Biochemist: How does a small protein grip a site where greasy helical surface lies among charges of both signs, with a polar loop alongside? That is the problem posed by this PRD domain-containing protein from Clostridium polyendosporum.

Target: MTRYKQGLNVKNPLLWEIKRFYKEEYSIGIQAIEIIKDRLGVNLQEDEAASIALHIVNAQLNSDMPNVVNMTKIIQEILSIIRYYFRIEFDEESLTYHRLVTHLKFFAQRMLNNKLSRSNDDYLYHIVKKKHVDAYKCAEKIKTHIKKSYDFTITNEEMTYLIIHIQRVVSRESEK

Starting minibinder: QPLPPIENLSPAERAAVLEEYVARFRRRLEEAAAAGADDDDLILLKMRASVYIELDRYPQRLHDAFHRAIREILEARAQ

Here is the predicted structure of the unmutated complex.
């Protein structure tokens, strides 16, 4: 069982992202390693709970592990662009941050499945773009990054939602 | 009350179900507006409606009808 113990202590490079983005699945993973400790006497690291969480997410998306890893990476990259553009640190306990991360999870899923939202006209997009100029400029940097890194063009419908979510999370931070 | 699955319906029944989804969305939109929801809140209602699994099964026309409903309210607010 030496190999079994060694394999169970492997670090998960996405541990922090998983704890932030897949909190419910991570909690299930933690409960799973507690059951293993109680029944088998094996102490597993939280990295293993994170790996369990990824498998749960993968099963929920009817997807493979590379897609879940890619989705998580896209979310982190987008959050990094927002943080850098506005020179802020997120309040990760805030409702606006939670809503942004939840939106990005579904956005990344739609992107990887080539199912981005579309509309017949850009009326809503132009209203939001004009109303939230700095959030729009940040969203444009995200659009450029996604095109460059993934050869994928974010639709104006998706830009509309992204701009609103960015605006809400940064408005909370600017009111400090 | 839930509406029946669209895949088991005749073309006429399918059209009626889609019209009912549009009507339900318009009521929800008007209730939110009356409760003081701002333009951004109304726009996000479309996104939330699109997250439900049954909207992934329905034609693009349903998504476009939701878009038009929001646009009408926002155009009225702008006047």
């Amino acid at each position: 069982m030496t190999r079994y113990k060694q394999g169970l202590n492997v670090k998960n490079p996405l541990l922090w992202e998983i704890k932030r983005f897949y909190k419910e699945e991570y909690s299930i993973g933690i409960q799973a390693i507690e059951i293993i400790k109680d029944r088998l006497g094996v102490n597993l690291q939280e990295d293993e709970a994170a790996s369990i969480a990824l498998h749960i997410v993968n099963a929920q998306l009817n997807s493979d592990m590379p897609n879940v890893v890619n989705m998580t990476k896209i979310i982190q990259e987008i959050l990094s662009i927002i943080r850098y553009y506005f020179r802020i640190e997120f309040d990760e306990e805030s409702l606006t941050y939670h809503r942004l991360v939840t939106h990005l999870k579904f956005f990344a899923q739609r992107m990887l499945n080539n199912k981005l939202s579309r509309s017949n006209d850009d009326y809503l997009y132009h209203i939001v773009k004009k109303k939230h100029v700095d959030a729009y400029k940040c969203a444009e940097k995200i659009k450029t990054h996604i095109k460059k890194s993934y050869d994928f063009t974010i639709t104006n419908e998706e830009m509309t939602y992204l701009i609103i979510h960015i605006q809400r999370v940064v408005s909370r931070e600017s009111e400090k | 009350q839930p509406l029946p699955p669209i895949e088991n319906l005749s073309p006429a029944e399918r059209a009626a179900v889609l019209e009912e989804y549009v009507a339900r969305f318009r009521r929800r939109l008007e209730e939110a507006a009356a409760a003081g929801a701002d333009d951004d809140d109304l726009i996000l209602l479309k996104m939330r409606a699109s997250v439900y699994i049954e909207l992934d099964r329905y034609p693009q026309r349903l998504h476009d009808a939701f878009h038009r409903a929001i646009r009408e309210i926002l155009e009225a607010r702008a006047q």

Structural biologist: The starting design offers its second and third helices. Nonpolar side chains meet the target's Leu124, Tyr161 and Ile164, while charged ones pair with its Asp121, Lys131, Glu157 and Arg168. Here, residues numbered up to 79 are the binder's, and higher numbers are the target's. All structures and binding effects are computed and would need confirming by experiment.

Biochemist: What do V51L and E75L do?

Structural biologist: On the binder, Val51 rests against target Phe106, and Glu75 against Tyr123. Predicted binding is much weaker, and no reliable complex emerges. Leucine may crowd Phe106, but either mutation could be responsible.

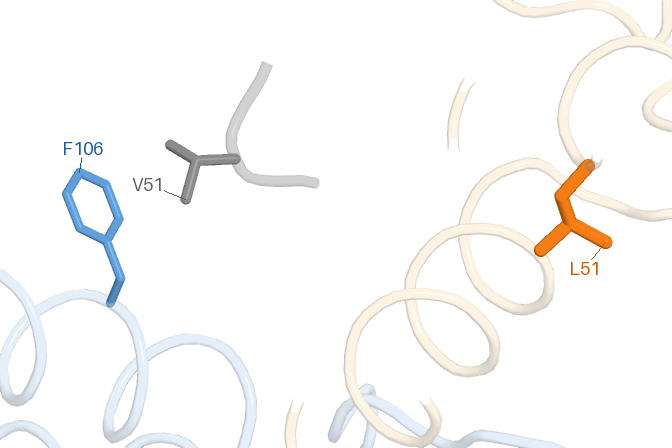
V51L near target Phe106, overlaid on the earlier pose, with old side chains gray, new ones orange and target residues blue. These views use one predicted model apiece and draw its polar contacts as dashes; only those that persist from model to model count as bonds in the text.

Biochemist: And H67R with I70A?

Structural biologist: His67, on the third helix, hydrogen-bonds to target Asp121 and touches Ser119 and Leu124; Ile70 also contacts Leu124. Predicted affinity falls sharply. Arg67 reaches Arg118, Ser119 and Glu157 but abandons Asp121, and Ala70 only grazes Leu124. The new polar links probably cannot repay the lost packing.

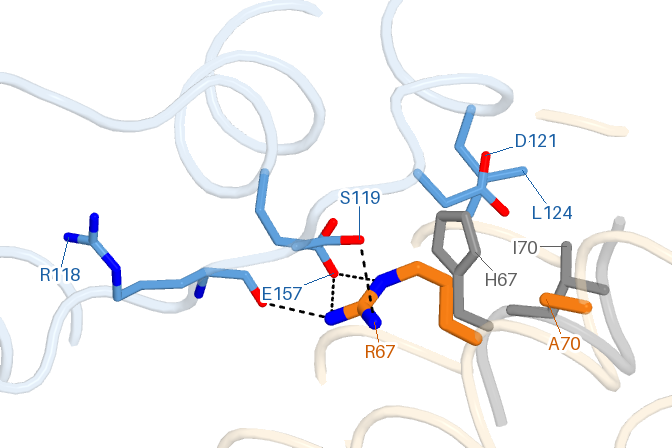
H67R and I70A with target Arg118, Ser119, Asp121, Leu124 and Glu157.

Biochemist: What about Y52G and I70V?

Structural biologist: Tyr52 has no lasting contact with the target, while Ile70 lies against Leu124. The pair is predicted to be beneficial and becomes the best design so far. Val70 still covers Leu124 and Gly52 makes no steady contact, while Val51 leaves Phe106 and Asp64 loses its hydrogen bond to Asn120. These contacts do not explain the gain.

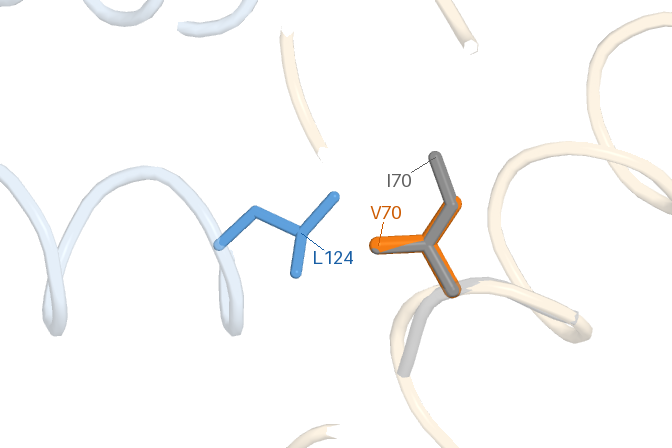
I70V beside target Leu124.

Biochemist: On that new background, how do I43F, Q60H and L74Q fare?

Structural biologist: Ile43 nestles among target Leu124, Tyr161 and Ile164. Gln60 hydrogen-bonds to the Arg118 backbone, and Leu74 covers Leu124 and Ile127. The variant is far inferior by the score, with no dependable pose. Phenylalanine may be too bulky, or glutamine too polar, for these hydrophobic spots.

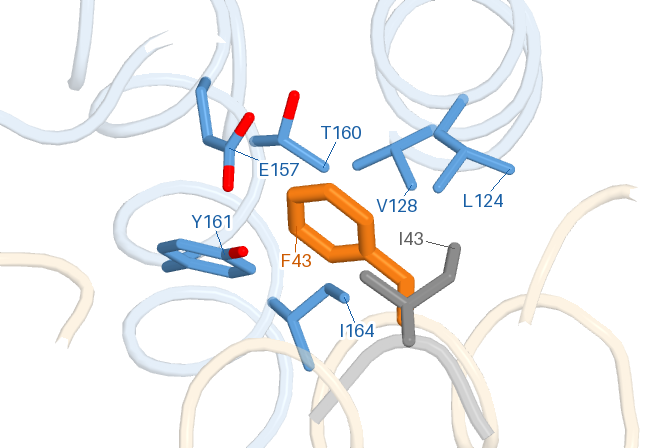
I43F overlaid on the earlier pose, near target Leu124, Tyr161 and Ile164.

Biochemist: Suppose we take K46E, D64N and H67L.

Structural biologist: Lys46 forms a salt bridge with target Glu157 and a hydrogen bond with Tyr161. Asp64 touches Asn120, and His67 bonds to Asp121. Predicted binding is weaker. Glu46 keeps the Tyr161 bond but faces a like charge in Glu157, Asn64 merely brushes Ser119, and Leu67 turns to Glu157. Repulsion and the lost Asp121 bond are both plausible costs.

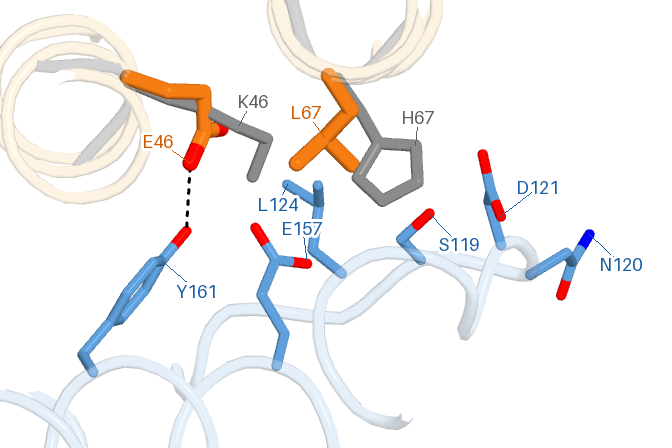
H67L and K46E with target Asp121, Leu124, Glu157 and Tyr161.

Biochemist: What happens with M47V and R71M?

Structural biologist: Met47 lies against target His103 and Tyr161, while Arg71 pairs with Asp121 and leans on Tyr123. The combination is predicted to be severely damaging. Val47 contacts Glu157, Thr160 and Tyr161, and Met71 moves to Leu124 and Ile127. Lys46 picks up Asp121, but it and Ile43 both lose Tyr161, suggesting a disturbed interface core.

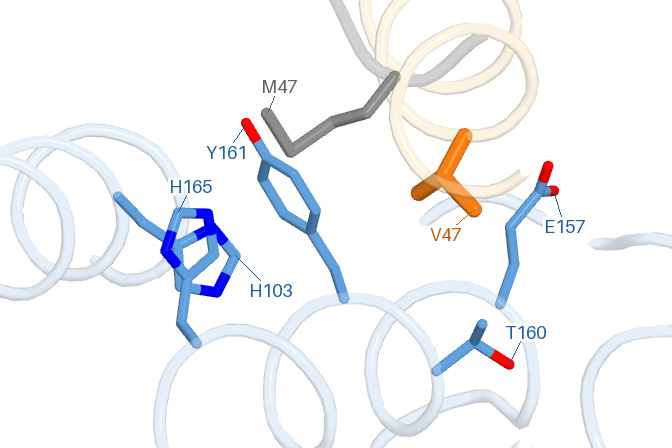
M47V among target His103, Glu157, Thr160, Tyr161 and His165.

Biochemist: And D40R, D56N and V70A together?

Structural biologist: Asp40, early in the second helix, pairs with target Lys131, hydrogen-bonds to His132 and touches Ile164. Asp56, in a loop, pairs with Lys115, and Val70 covers Leu124. Predicted affinity falls steeply, and the binder finds no convincing placement. Arginine beside Lys131 would be repulsive, though the other mutations also remove charge or packing.

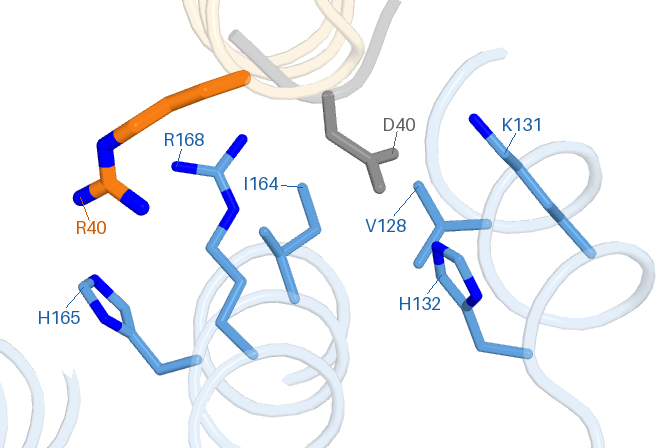
D40R overlaid on the earlier pose, near target Lys131, His132 and Arg168.

Biochemist: How about D40E with M47A?

Structural biologist: Asp40 holds Lys131 and His132, and Met47 spans His103 and Tyr161. This is predicted to be neutral, and the best design so far stays unchanged. Glu40 preserves the aspartate's contacts, Ala47 keeps only Tyr161, and Val51 regains Phe106. Position 40 seems to accept either acid, and methionine's bulk looks dispensable.

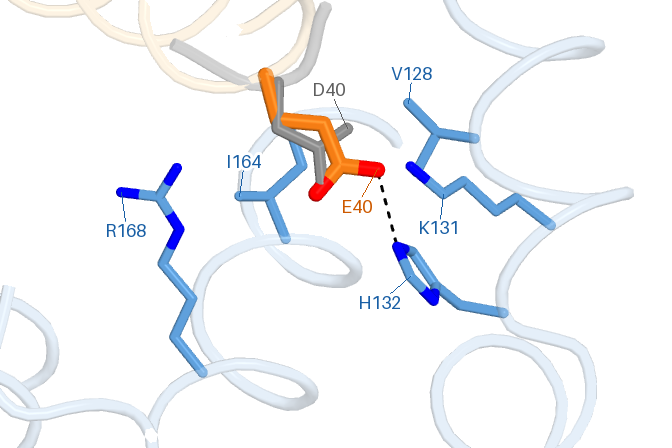
D40E with target Lys131, His132 and Ile164.

Biochemist: What of I43S and L44N?

Structural biologist: Ile43 sits on target Leu124, Tyr161 and Ile164, and its neighbor Leu44 on Ile164 and His165. Predicted binding is far weaker, without a credible docked structure. Small polar side chains presumably bury this greasy surface poorly.

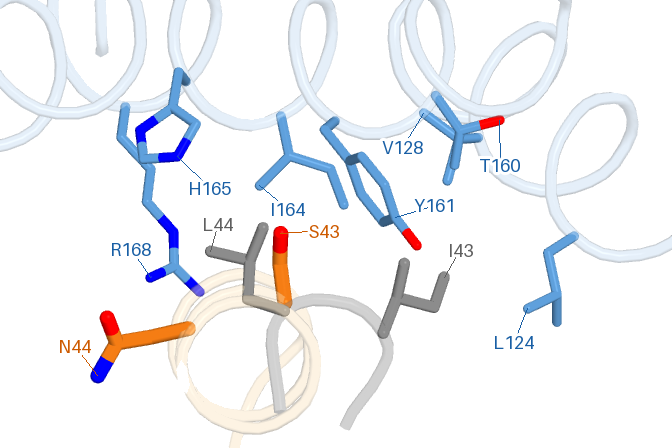
I43S and L44N overlaid on the earlier pose, near target Leu124, Tyr161, Ile164 and His165.

Biochemist: Consider K46Y, L55Q and L74W.

Structural biologist: Lys46 links Glu157 and Tyr161, Leu55 skims the target around Lys115, and Leu74 covers Leu124 and Ile127. By the score, this variant is markedly inferior. Tyr46 hydrogen-bonds to Glu157 without a charge pair, Gln55 has no stable partner, and Trp74 trades Leu124 for Tyr123. Ile43 also loses Tyr161, so the large rings may displace their neighbors.

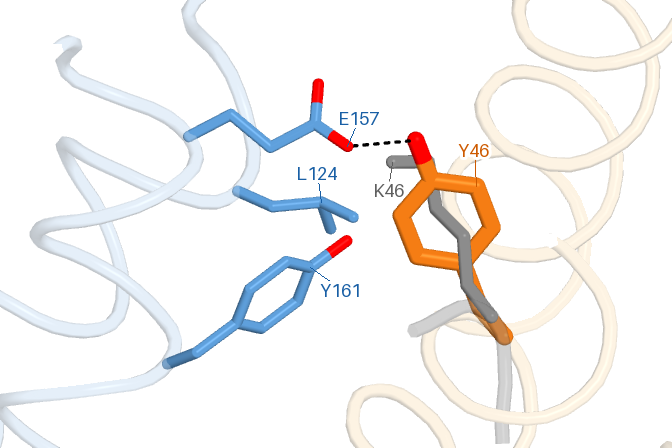
K46Y with target Leu124, Glu157 and Tyr161.

Biochemist: And D40H with L74R?

Structural biologist: Asp40 offsets the charge of Lys131, while Leu74 shields Leu124 and Ile127. These mutations are predicted to be strongly deleterious, and the pose becomes uncertain. Probably it is costly both to remove the acid and to put a charge on a hydrophobic patch.

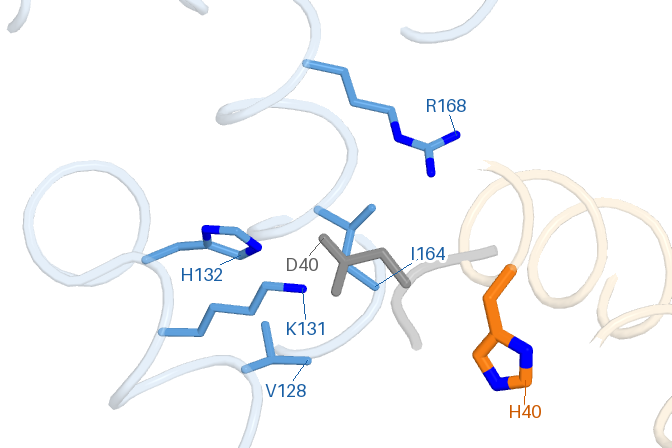
D40H overlaid on the earlier pose, near target Lys131 and His132.

Biochemist: What if D40R comes with M47L?

Structural biologist: Asp40 again starts from Lys131 and His132, and Met47 from His103 and Tyr161. Predicted affinity falls heavily, with no trustworthy complex. Both variants carrying Arg40 behave this way, which points toward charge reversal without clearing Leu47.

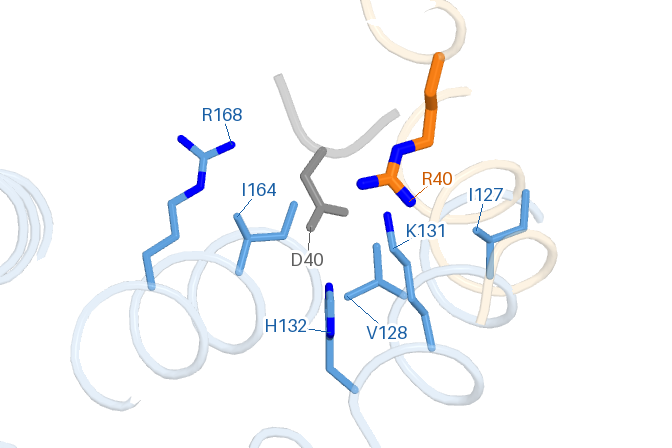
D40R overlaid on the earlier pose, near target Lys131, His132 and Ile164.

Biochemist: How does D40N with K46F compare?

Structural biologist: The original residues make salt bridges, Asp40 to Lys131 and Lys46 to Glu157. The variant is inferior by the score. Asn40 retains His132 and Ile164, and Phe46 settles against Leu124, Glu157 and Tyr161, but both bridges vanish, as do the Asp56 bridge to Lys115 and the His67 bond to Asp121. Packing apparently does not make up for them.

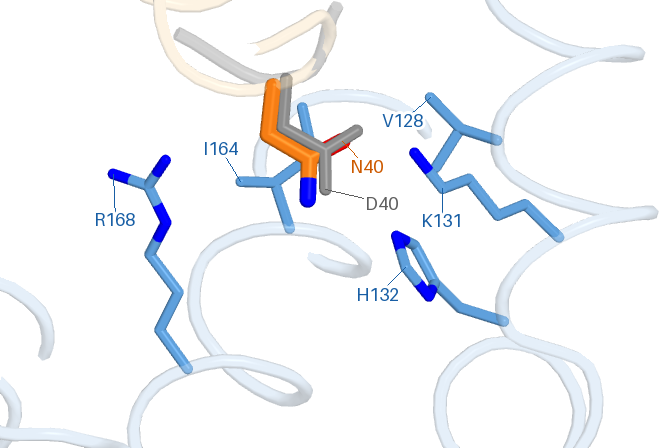
D40N with target Lys131, His132 and Ile164.

Biochemist: Then K46R, D56L and L74G?

Structural biologist: Lys46 pairs with Glu157, Asp56 pairs with Lys115, and Leu74 lies on Leu124 and Ile127. Predicted binding is very much weaker, and no pose can be trusted. Arginine conserves the charge, so I suspect the lost acid or the glycine, which removes packing and tends to destabilize helices.

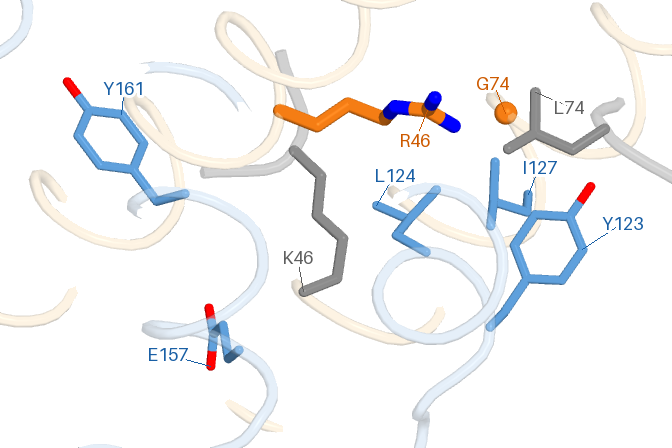
K46R and L74G overlaid on the earlier pose, near target Leu124, Ile127, Glu157 and Tyr161.

Biochemist: What do L44I and E75D do?

Structural biologist: Leu44 contacts target Ile164 and His165, and Glu75 contacts Tyr123. The pair is predicted to be highly damaging. Ile44 keeps only Ile164, Asp75 adds a hydrogen bond to Tyr123, and the binder shifts, with Asp38 losing its salt bridge to Arg168. Side-chain shape seems to matter even when the chemistry is conserved.

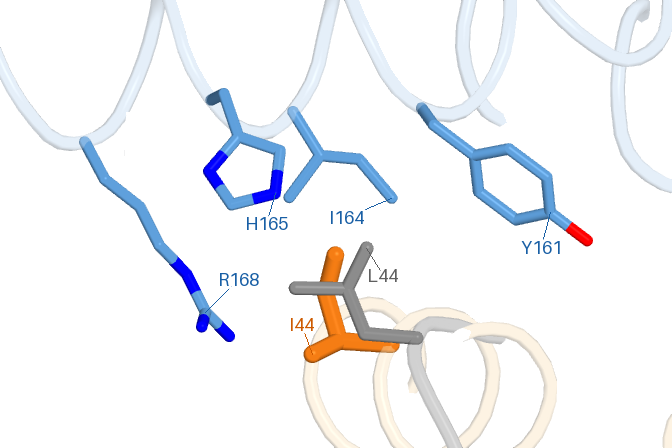
L44I with target Ile164, His165 and Arg168.

Biochemist: And K46N with L74S?

Structural biologist: Lys46 engages Glu157 and Tyr161, while Leu74 engages Leu124 and Ile127. There is a large fall in predicted affinity. Asn46 keeps just the Tyr161 bond, Ser74 scarcely reaches Tyr123 and Ile127, and His67 releases Asp121. New hydrogen bonds from binder His63 to Arg118 and Glu157 appear insufficient to replace the charge pair and hydrophobic cover.

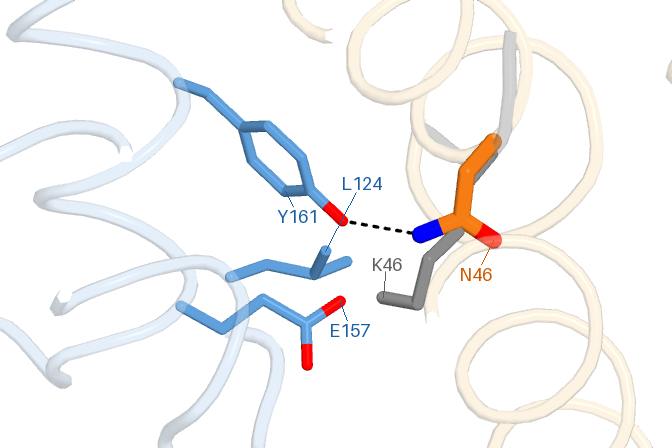
K46N with target Leu124, Glu157 and Tyr161.

Biochemist: What about M47E, I53V and R61W?

Structural biologist: Met47 rests on His103 and Tyr161, whereas Ile53 and Arg61 have no persistent target contact. The variant is predicted to be advantageous and becomes the best design so far. Glu47 keeps that packing and adds hydrogen bonds to target His103 and His165, while Val53 and Trp61 stay out of the interface. Val51 returns to Phe106, and Asp64 again bonds to Asn120. A carboxylate accepting hydrogen bonds from histidines is the likeliest explanation, though no variant isolates it.

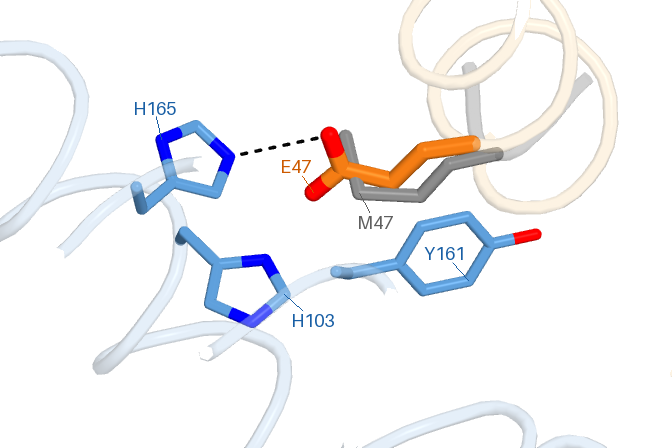
M47E with target His103, Tyr161 and His165.

Biochemist: Which design comes out best overall?

Structural biologist: That one, carrying M47E, Y52G, I53V, R61W and I70V. Its predicted binding is much stronger than that of the starting design, and its interface is modelled with confidence.

Final minibinder: QPLPPIENLSPAERAAVLEEYVARFRRRLEEAAAAGADDDDLILLKERASVGVELDRYPQWLHDAFHRAVREILEARAQ

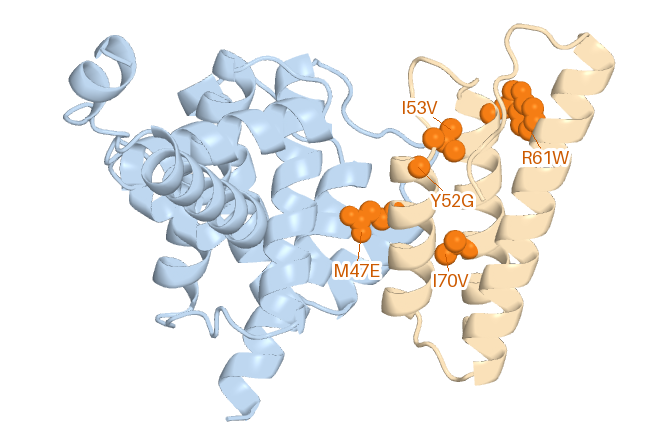
The final complex, with the target pale blue, the binder pale orange and side chains that differ from the start as orange spheres.

Biochemist: So what does this target want from a binder?

Structural biologist: The predictions favor well-fitted aliphatic side chains surrounded by matched polar ones, although the mutations came in groups, so individual roles are inferred. Binder Ile43 and Leu44 cover the target surface around Tyr161 and Ile164, while Val70 and Leu74 cover Leu124 and Ile127.

Around them, the models prefer an acid at 40 for Lys131, lysine at 46 for Glu157, and glutamate at 47 for His103 and His165. His67 and Arg71 serve Asp121, and Asp56 serves Lys115. Asp38 and Asp41 pair with Arg168, though neither was varied.

The predictions argue against reversing or removing the charges at 40 and 46, making 43, 44 or 74 polar, placing large rings at 43 or 74, and trimming 70 to alanine. They also discourage giving up an existing salt bridge or hydrophobic contact merely to gain a hydrogen bond.